Biochemist: The target is an MmcQ/YjbR family DNA-binding protein from Polyangiaceae: MQGPGGILERFRAICMSLPEATEVLAWGHPTFRVKDKIFAGIGGKNGVWSFGVKTTLEMQAGLVATDPRFTIAKYVGKHGWVDVRIDEQKDGPVDWNEVRALVVGSYKMIAPKALASRVED

The starting minibinder is: SLEEFISEAVDLFRRTGSLELFEEAIERYLDENPDEDDEEFEDILFFLSFFGDEESLREFADWWLSQ

In silico complex, binder last:
């Protein structure tokens, strides 16, 4: 199912460009995995999109403190996960370079070193 | 057990309709089981963290009880 403006398609393309990435639906919602470990997911809620990625705890704290698009994820937030709002009406055009950087950062934290080393920033 | 806990939490949600009570039950389990690393539970937590609203939780609850 595609979201408005092709956001899901663009996000999926970024995730699926990473080595050995797979897409698995978790109760109807796209998740993206490497070696069966989730590194990203995306969904729509209340008419807006959002995606989840893992960061370091330091980066998580900094993002949430300075940017209202970022919130600490429920339950898994203690492990560095953030929820990132995508709402072009509210926030303007999506910065896809930023999205890629966040996805790649999460991927590198979760993937085996051999796979992570193949990914350029 | 983890399966028993999830069944109890789902039952609580079905009986009360309360997302808040469900979330409190999840948080209590996590506090009491800090080393829980079951792969299916991690998937459930991810779903609840990023996709969990009342409607989605109801669909999850129906699915859980049907299996």
């Amino acid at each position: 199912m595609q979201g408005p403006g092709g956001i899901l398609e663009r996000f999926r393309a970024i995730c699926m460009s990473l080595p050995e990435a797979t897409e698995v639906l978790a109760w109807g919602h796209p998740t993206f995995r490497v070696k069966d470990k989730i590194f990203a997911g995306i969904g729509g809620k209340n008419g807006v999109w959002s995606f989840g990625v893992k960061t370091t705890l330091e980066m998580q704290a900094g993002l949430v403190a300075t940017d209202p698009r970022f919130t600490i994820a429920k339950y898994v937030g203690k492990h560095g996960w953030v929820d990132v709002r995508i709402d072009e009406q509210k926030d303007g055009p999506v910065d896809w370079n930023e999205v890629r950087a966040l996805v790649v950062g999460s991927y590198k934290m979760i993937a085996p070193k051999a796979l992570a080393s193949r990914v350029e920033d | 057990s983890l399966e028993e806990f999830i069944s109890e939490a789902v039952d609580l949600f079905r009986r009360t309709g309360s997302l808040e009570l469900f979330e409190e039950a999840i948080e209590r389990y996590l506090d009491e089981n800090p080393d829980e690393d079951d792969e299916e539970f991690e998937d459930i937590l991810f779903f609840l963290s990023f996709f969990g609203d009342e409607e989605s939780l109801r669909e999850f609850a129906d699915w859980w009880l049907s299996q």

How does it sit?

Structural biologist: All structures and outcomes here are unverified predictions, computed rather than measured. The binder's third helix lays Phe46, Phe47, Phe50 and Phe51 across the target's strands. Two target loops flank it: Tyr75 meets binder helices 2 and 3, and Trp27 meets helices 3 and 4.

Biochemist: What does the first round, F46Y+F47S, do?

Structural biologist: Predicted affinity hardly changes, so the starting design stays. Tyr46 adds hydrogen bonds to the backbone of target Gly41 and Gly52, while the small Ser47 keeps target Trp27 but loses His29. The pose also shifts, and gains may offset losses.

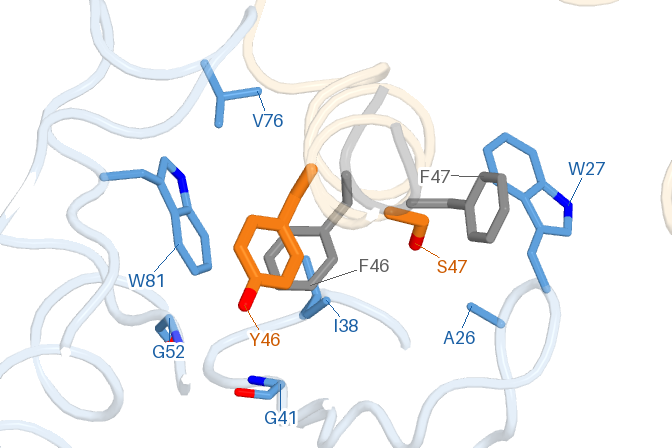
F46Y+F47S near target Trp27, Gly41 and Gly52, with old side chains gray, new ones orange and target residues blue. Dashes in these pictures mark polar contacts in a single prediction; the text counts only contacts that most of the models share.

Biochemist: And L45Y+F47Y?

Structural biologist: It comes out behind in the prediction and is dropped. Tyr47 keeps the phenylalanine's partners, target Trp27 and His29. Tyr45 only grazes target Tyr75, where leucine packed, so the ring may fit poorly.

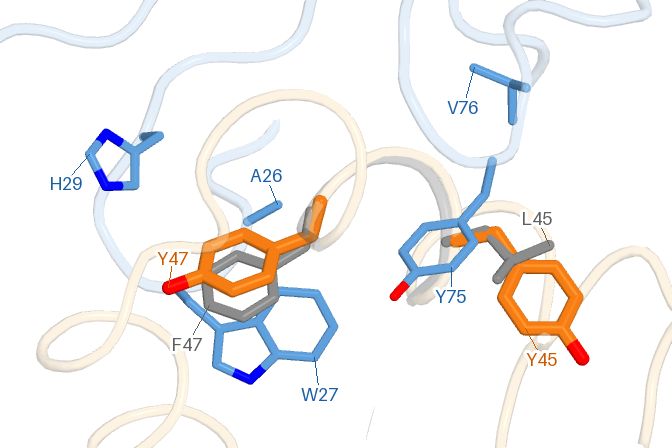
L45Y+F47Y near target Trp27, His29 and Tyr75.

Biochemist: What about E23D+I44L+L48N+F60Y?

Structural biologist: That is a predicted loss, and the starting design stands. All four positions keep their partners, and Asp23 even adds a hydrogen bond to target Tyr75. However, binder Leu30 loses that ring, and polar Asn48 may cover it less well than leucine. No single edit can be blamed.

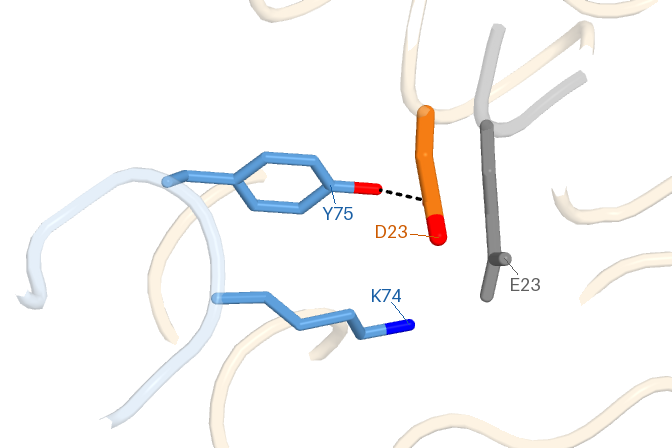
E23D beside target Lys74 and Tyr75.

Biochemist: How does S49G+F51Y fare?

Structural biologist: It is predicted to stabilize the complex and becomes the best design so far. Tyr51 still packs against target His29 and Ile42, and now hydrogen-bonds to the backbone of Pro30 and Ile42. Gly49 gives up serine's bond to the target Lys74 backbone. Anchoring the new hydroxyl plausibly outweighs that, though the edits are not separated.

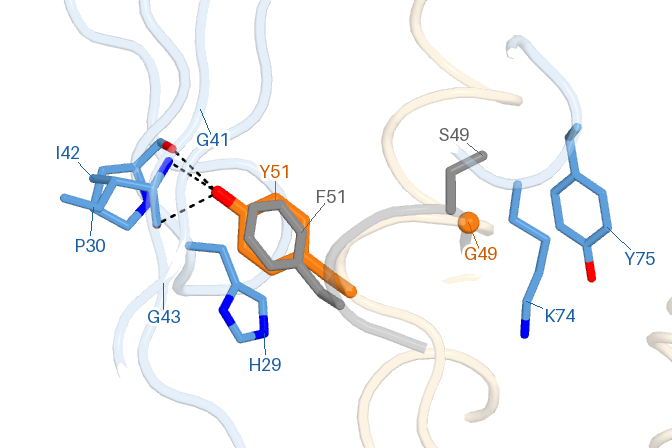
S49G+F51Y with target His29, Pro30, Ile42 and Lys74.

Biochemist: What happens with G49S+F50L?

Structural biologist: Predicted affinity falls, so neither edit is kept. Ser49 packs against target Lys74 and Tyr75. Phe50 had spanned target Gly41, Ile42, Ser50, Phe51, Gly52 and Asp83, whereas leucine reaches only the first two. That broad patch probably needs a ring to cover it.

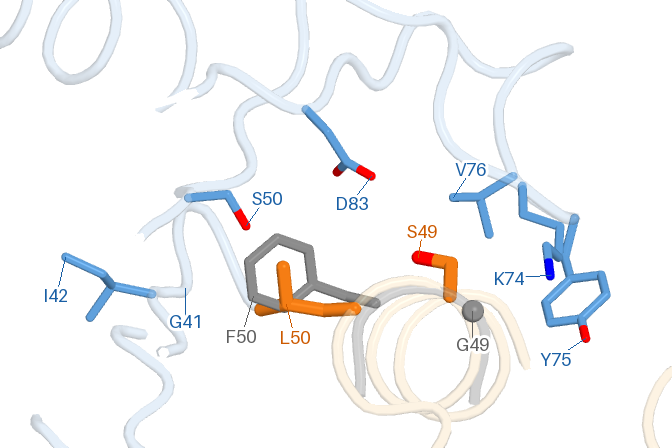
G49S+F50L near target Gly41, Ile42, Lys74 and Tyr75.

Biochemist: And E39S+F47E?

Structural biologist: This pair comes out ahead in the prediction and is carried forward. Ser39, in a binder loop, gives up a salt bridge to target Lys37. Glu47 forms one with target Arg33 and trades His29 for Ile38, still lying against Ala26 and Trp27. Glutamate seems to suit this spot by offering both a short hydrocarbon stem and a charge.

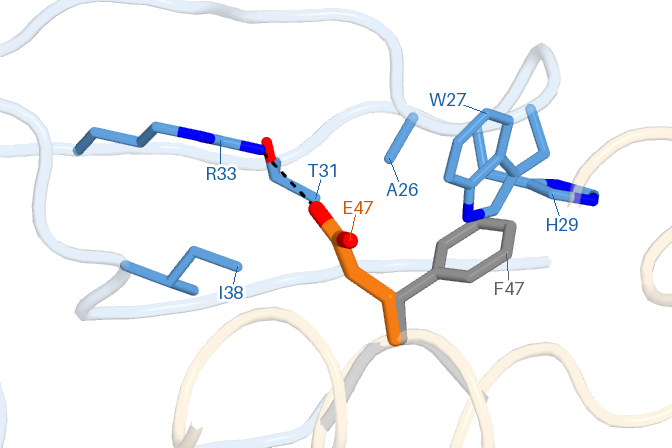
F47E among target Ala26, Trp27, Arg33 and Ile38.

Biochemist: What comes of D38I+L48I+E54Q+E59M?

Structural biologist: A predicted gain, and all four edits stay. In the binder's loop, Ile38 replaces aspartate's polar bonds to target Lys78 and His79 with packing against both and Val76. Ile48 touches target Trp27 as well as Tyr75, and Met59 rests on Trp27, which glutamate only brushed. Position 54 has no lasting contact either way. Added hydrophobic contact may be the shared benefit.

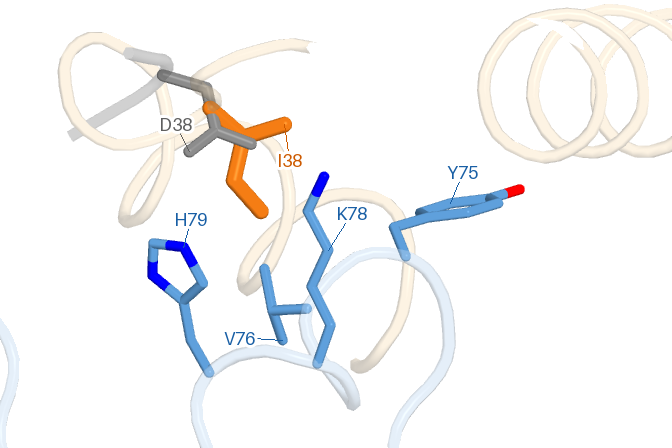
D38I beside target Val76, Lys78 and His79.

Biochemist: Does D11R make a difference?

Structural biologist: The prediction is essentially unchanged, and Asp11 remains. Neither side chain at this helix 1 position holds on to the target, which may be why reversing the charge matters so little.

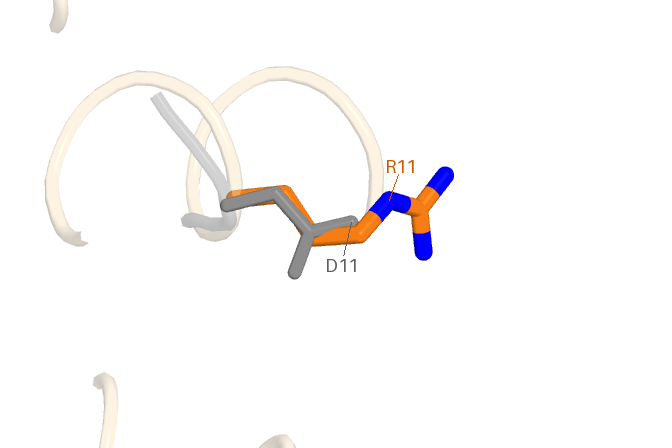
D11R, with no target residue close enough to draw.

Biochemist: How about F5A+A25E?

Structural biologist: It is expected to enhance affinity and becomes the best design so far. These positions, in helices 1 and 2, make no stable target contact before or after, and binder Phe46 loses target Val76. The contacts don't explain the gain.

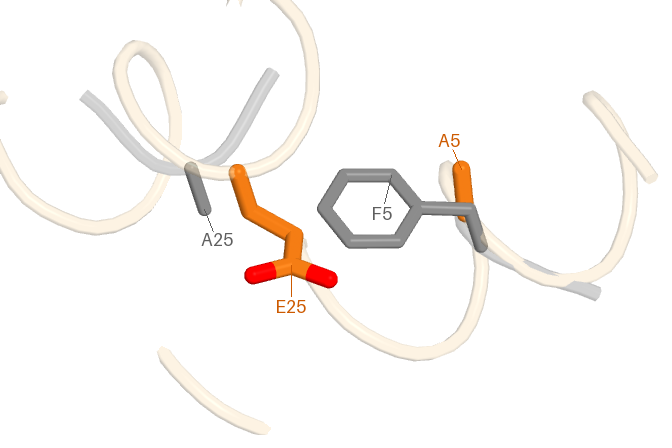
F5A+A25E, with no target residue near enough to show.

Biochemist: And S66A?

Structural biologist: It comes out level in the prediction and is not kept. Neither residue at the end of helix 4 engages the target, though binder Phe46 regains target Val76.

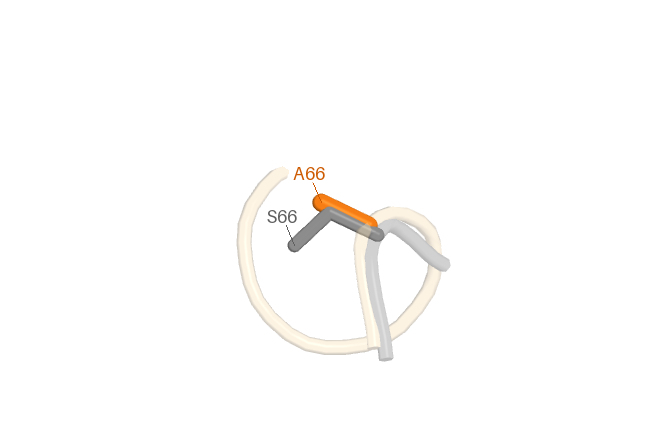
S66A, with no target residue in drawing range.

Biochemist: What does D31E do?

Structural biologist: Predicted affinity holds steady, so Asp31 stays. The edit lengthens an acidic side chain in helix 2, and neither version has a regular partner on the target.

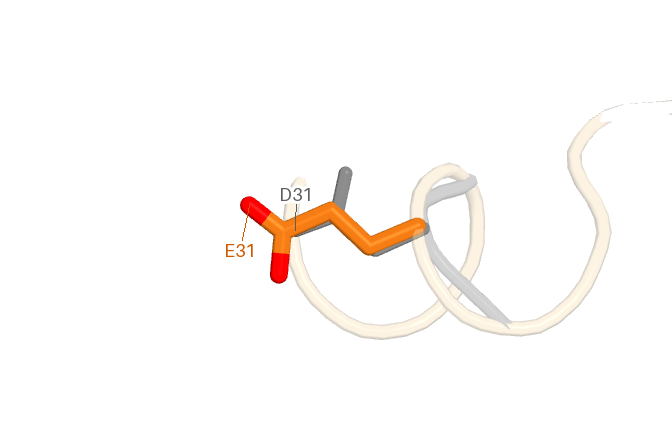
D31E, with no target residue close enough to show.

Biochemist: What about E47F?

Structural biologist: Predicted affinity falls sharply, so Glu47 stays. Phenylalanine packs against target Ala26, Trp27 and His29, but loses Ile38 and the salt bridge to Arg33. As a lone edit, it isolates glutamate's advantage, and suggests that pairing with the arginine is worth more than an aromatic ring here.

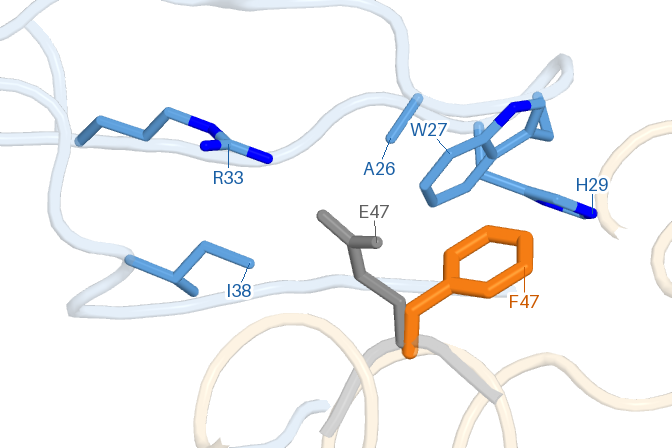
E47F near target Trp27, His29, Arg33 and Ile38.

Biochemist: And P34E+G49Y+S56N+M59V?

Structural biologist: That is a large predicted loss, and the set is discarded. Glu34 keeps proline's backbone bond to target Lys78. Tyr49 gains far more contact than glycine had, including a hydrogen bond to target Asp83, and position 56 swaps a bond to target His29 for packing on Trp27. Yet binder residues 59 and 63 lose Trp27, and Tyr51 stops packing against target Ile42. The bulky Tyr49 may unseat the binder, but the shorter Val59 could also contribute.

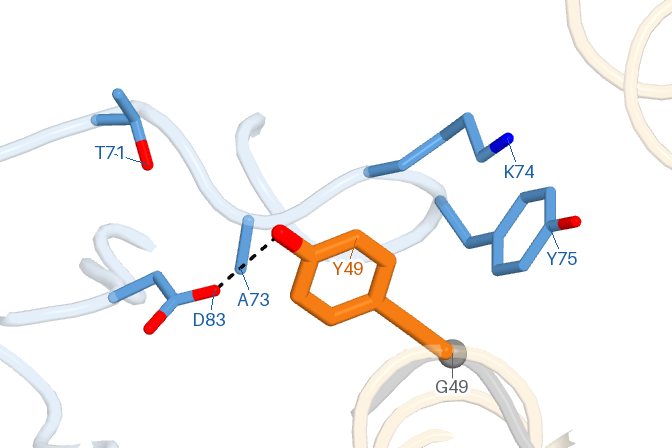
G49Y beside target Ala73, Lys74, Tyr75 and Asp83.

Biochemist: What does S56M do?

Structural biologist: Predicted affinity rises, making this the best design so far. In helix 4, serine's hydrogen bond to target His29 gives way to methionine packing against Trp27, and binder Glu47 gains a hydrogen bond to that tryptophan. A flexible, nonpolar side chain probably helps enclose the indole ring.

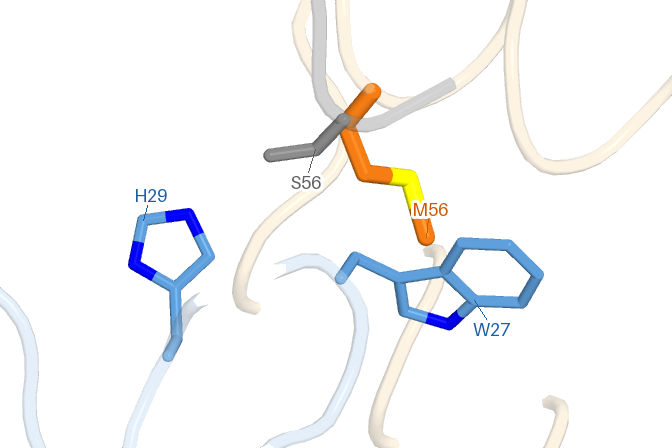
S56M with target Trp27 and His29.

Biochemist: How does E23L+F60L turn out?

Structural biologist: It is predicted to destabilize the complex considerably and is dropped. Glu23 had formed a salt bridge with target Lys74 and packed against Tyr75, while Phe60 lay against target Trp27. Neither leucine keeps a steady contact, so both flanks appear to loosen.

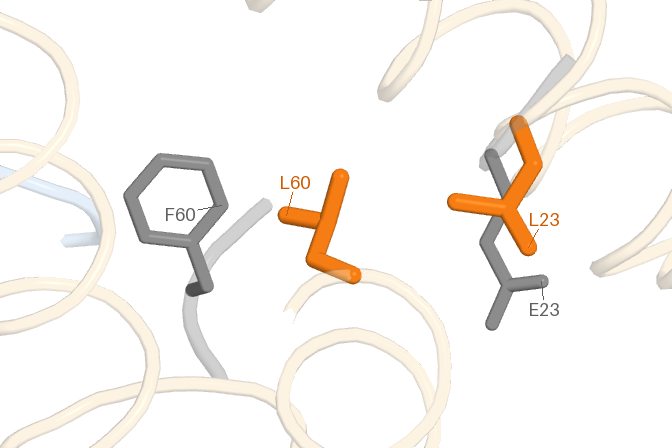
E23L+F60L, with the old binder laid onto the new pose and no target residue close enough to draw.

Biochemist: And F60L alone?

Structural biologist: It comes out far behind in the prediction, so Phe60 stays. The variant's placement is too uncertain to read contacts from, but leucine probably cannot replace the ring against target Trp27. This edit could account for the previous round's loss, leaving the cost of E23L unknown.

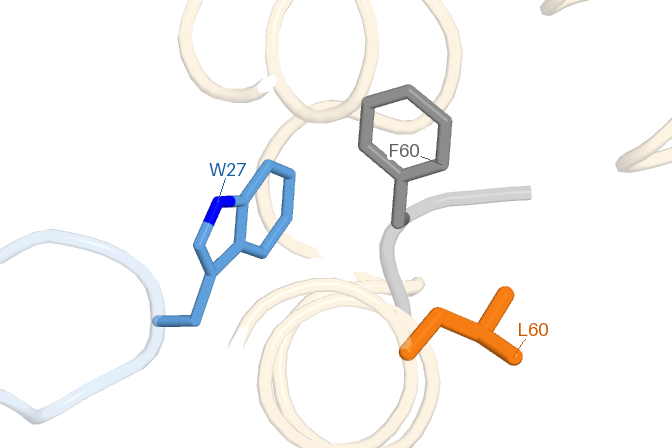
F60L near target Trp27, with the variant laid onto the earlier design's pose.

Biochemist: What about L45Y by itself?

Structural biologist: It is expected to reduce affinity greatly and is not kept. Leucine packs against target Tyr75 and Val76, but tyrosine keeps only Tyr75. Binder Asp43 and Glu47 also lose hydrogen bonds to target Ile38 and Trp27. The larger ring may nudge helix 3 out of place, consistent with the earlier round containing L45Y.

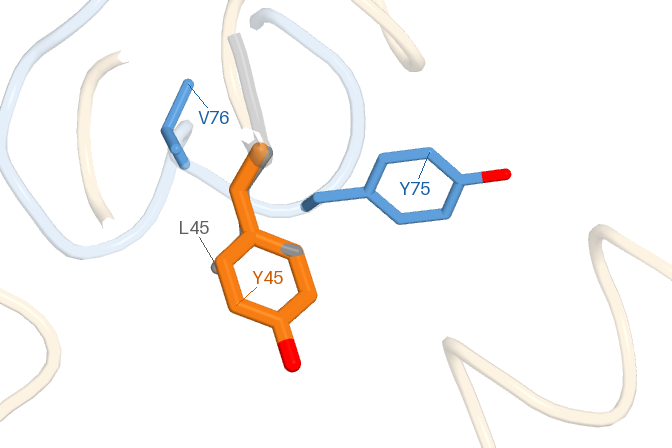
L45Y beside target Tyr75 and Val76.

Biochemist: Which design is best overall?

Structural biologist: The one from the S56M round, carrying F5A+A25E+D38I+E39S+F47E+L48I+S49G+F51Y+E54Q+S56M+E59M. It comes out far ahead of the start in the prediction, with a confidently modelled interface.

Its sequence is: SLEEAISEAVDLFRRTGSLELFEEEIERYLDENPDEDISEFEDILFEIGFYGDQEMLRMFADWWLSQ

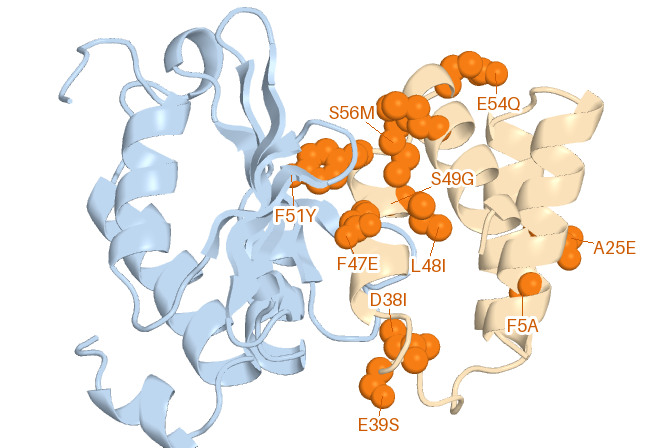
The final complex, with the target pale blue, the binder pale orange and side chains that differ from the start as orange spheres.

Biochemist: So what does this target want from a binder?

Structural biologist: The predictions favor an aromatic core on the target's strands, with binder Phe46 and Phe50 providing coverage and Tyr51 bonding to the backbone. They favor glutamate at binder position 47, paired with target Arg33 and Trp27. Binder Glu23 and Glu42 add salt bridges to target Lys74 and Lys54, though neither is tested alone.

On the flanks, the predictions favor nonpolar side chains around two target rings: binder Met56, Met59, Phe60 and Trp63 around Trp27, and Ile26, Leu30, Leu45 and Ile48 around Tyr75.

They disfavor tyrosine at binder position 45, phenylalanine at 47 and leucine at 60. Leucine at 50 and bulk at 49 also look risky, although that evidence comes only from combined edits.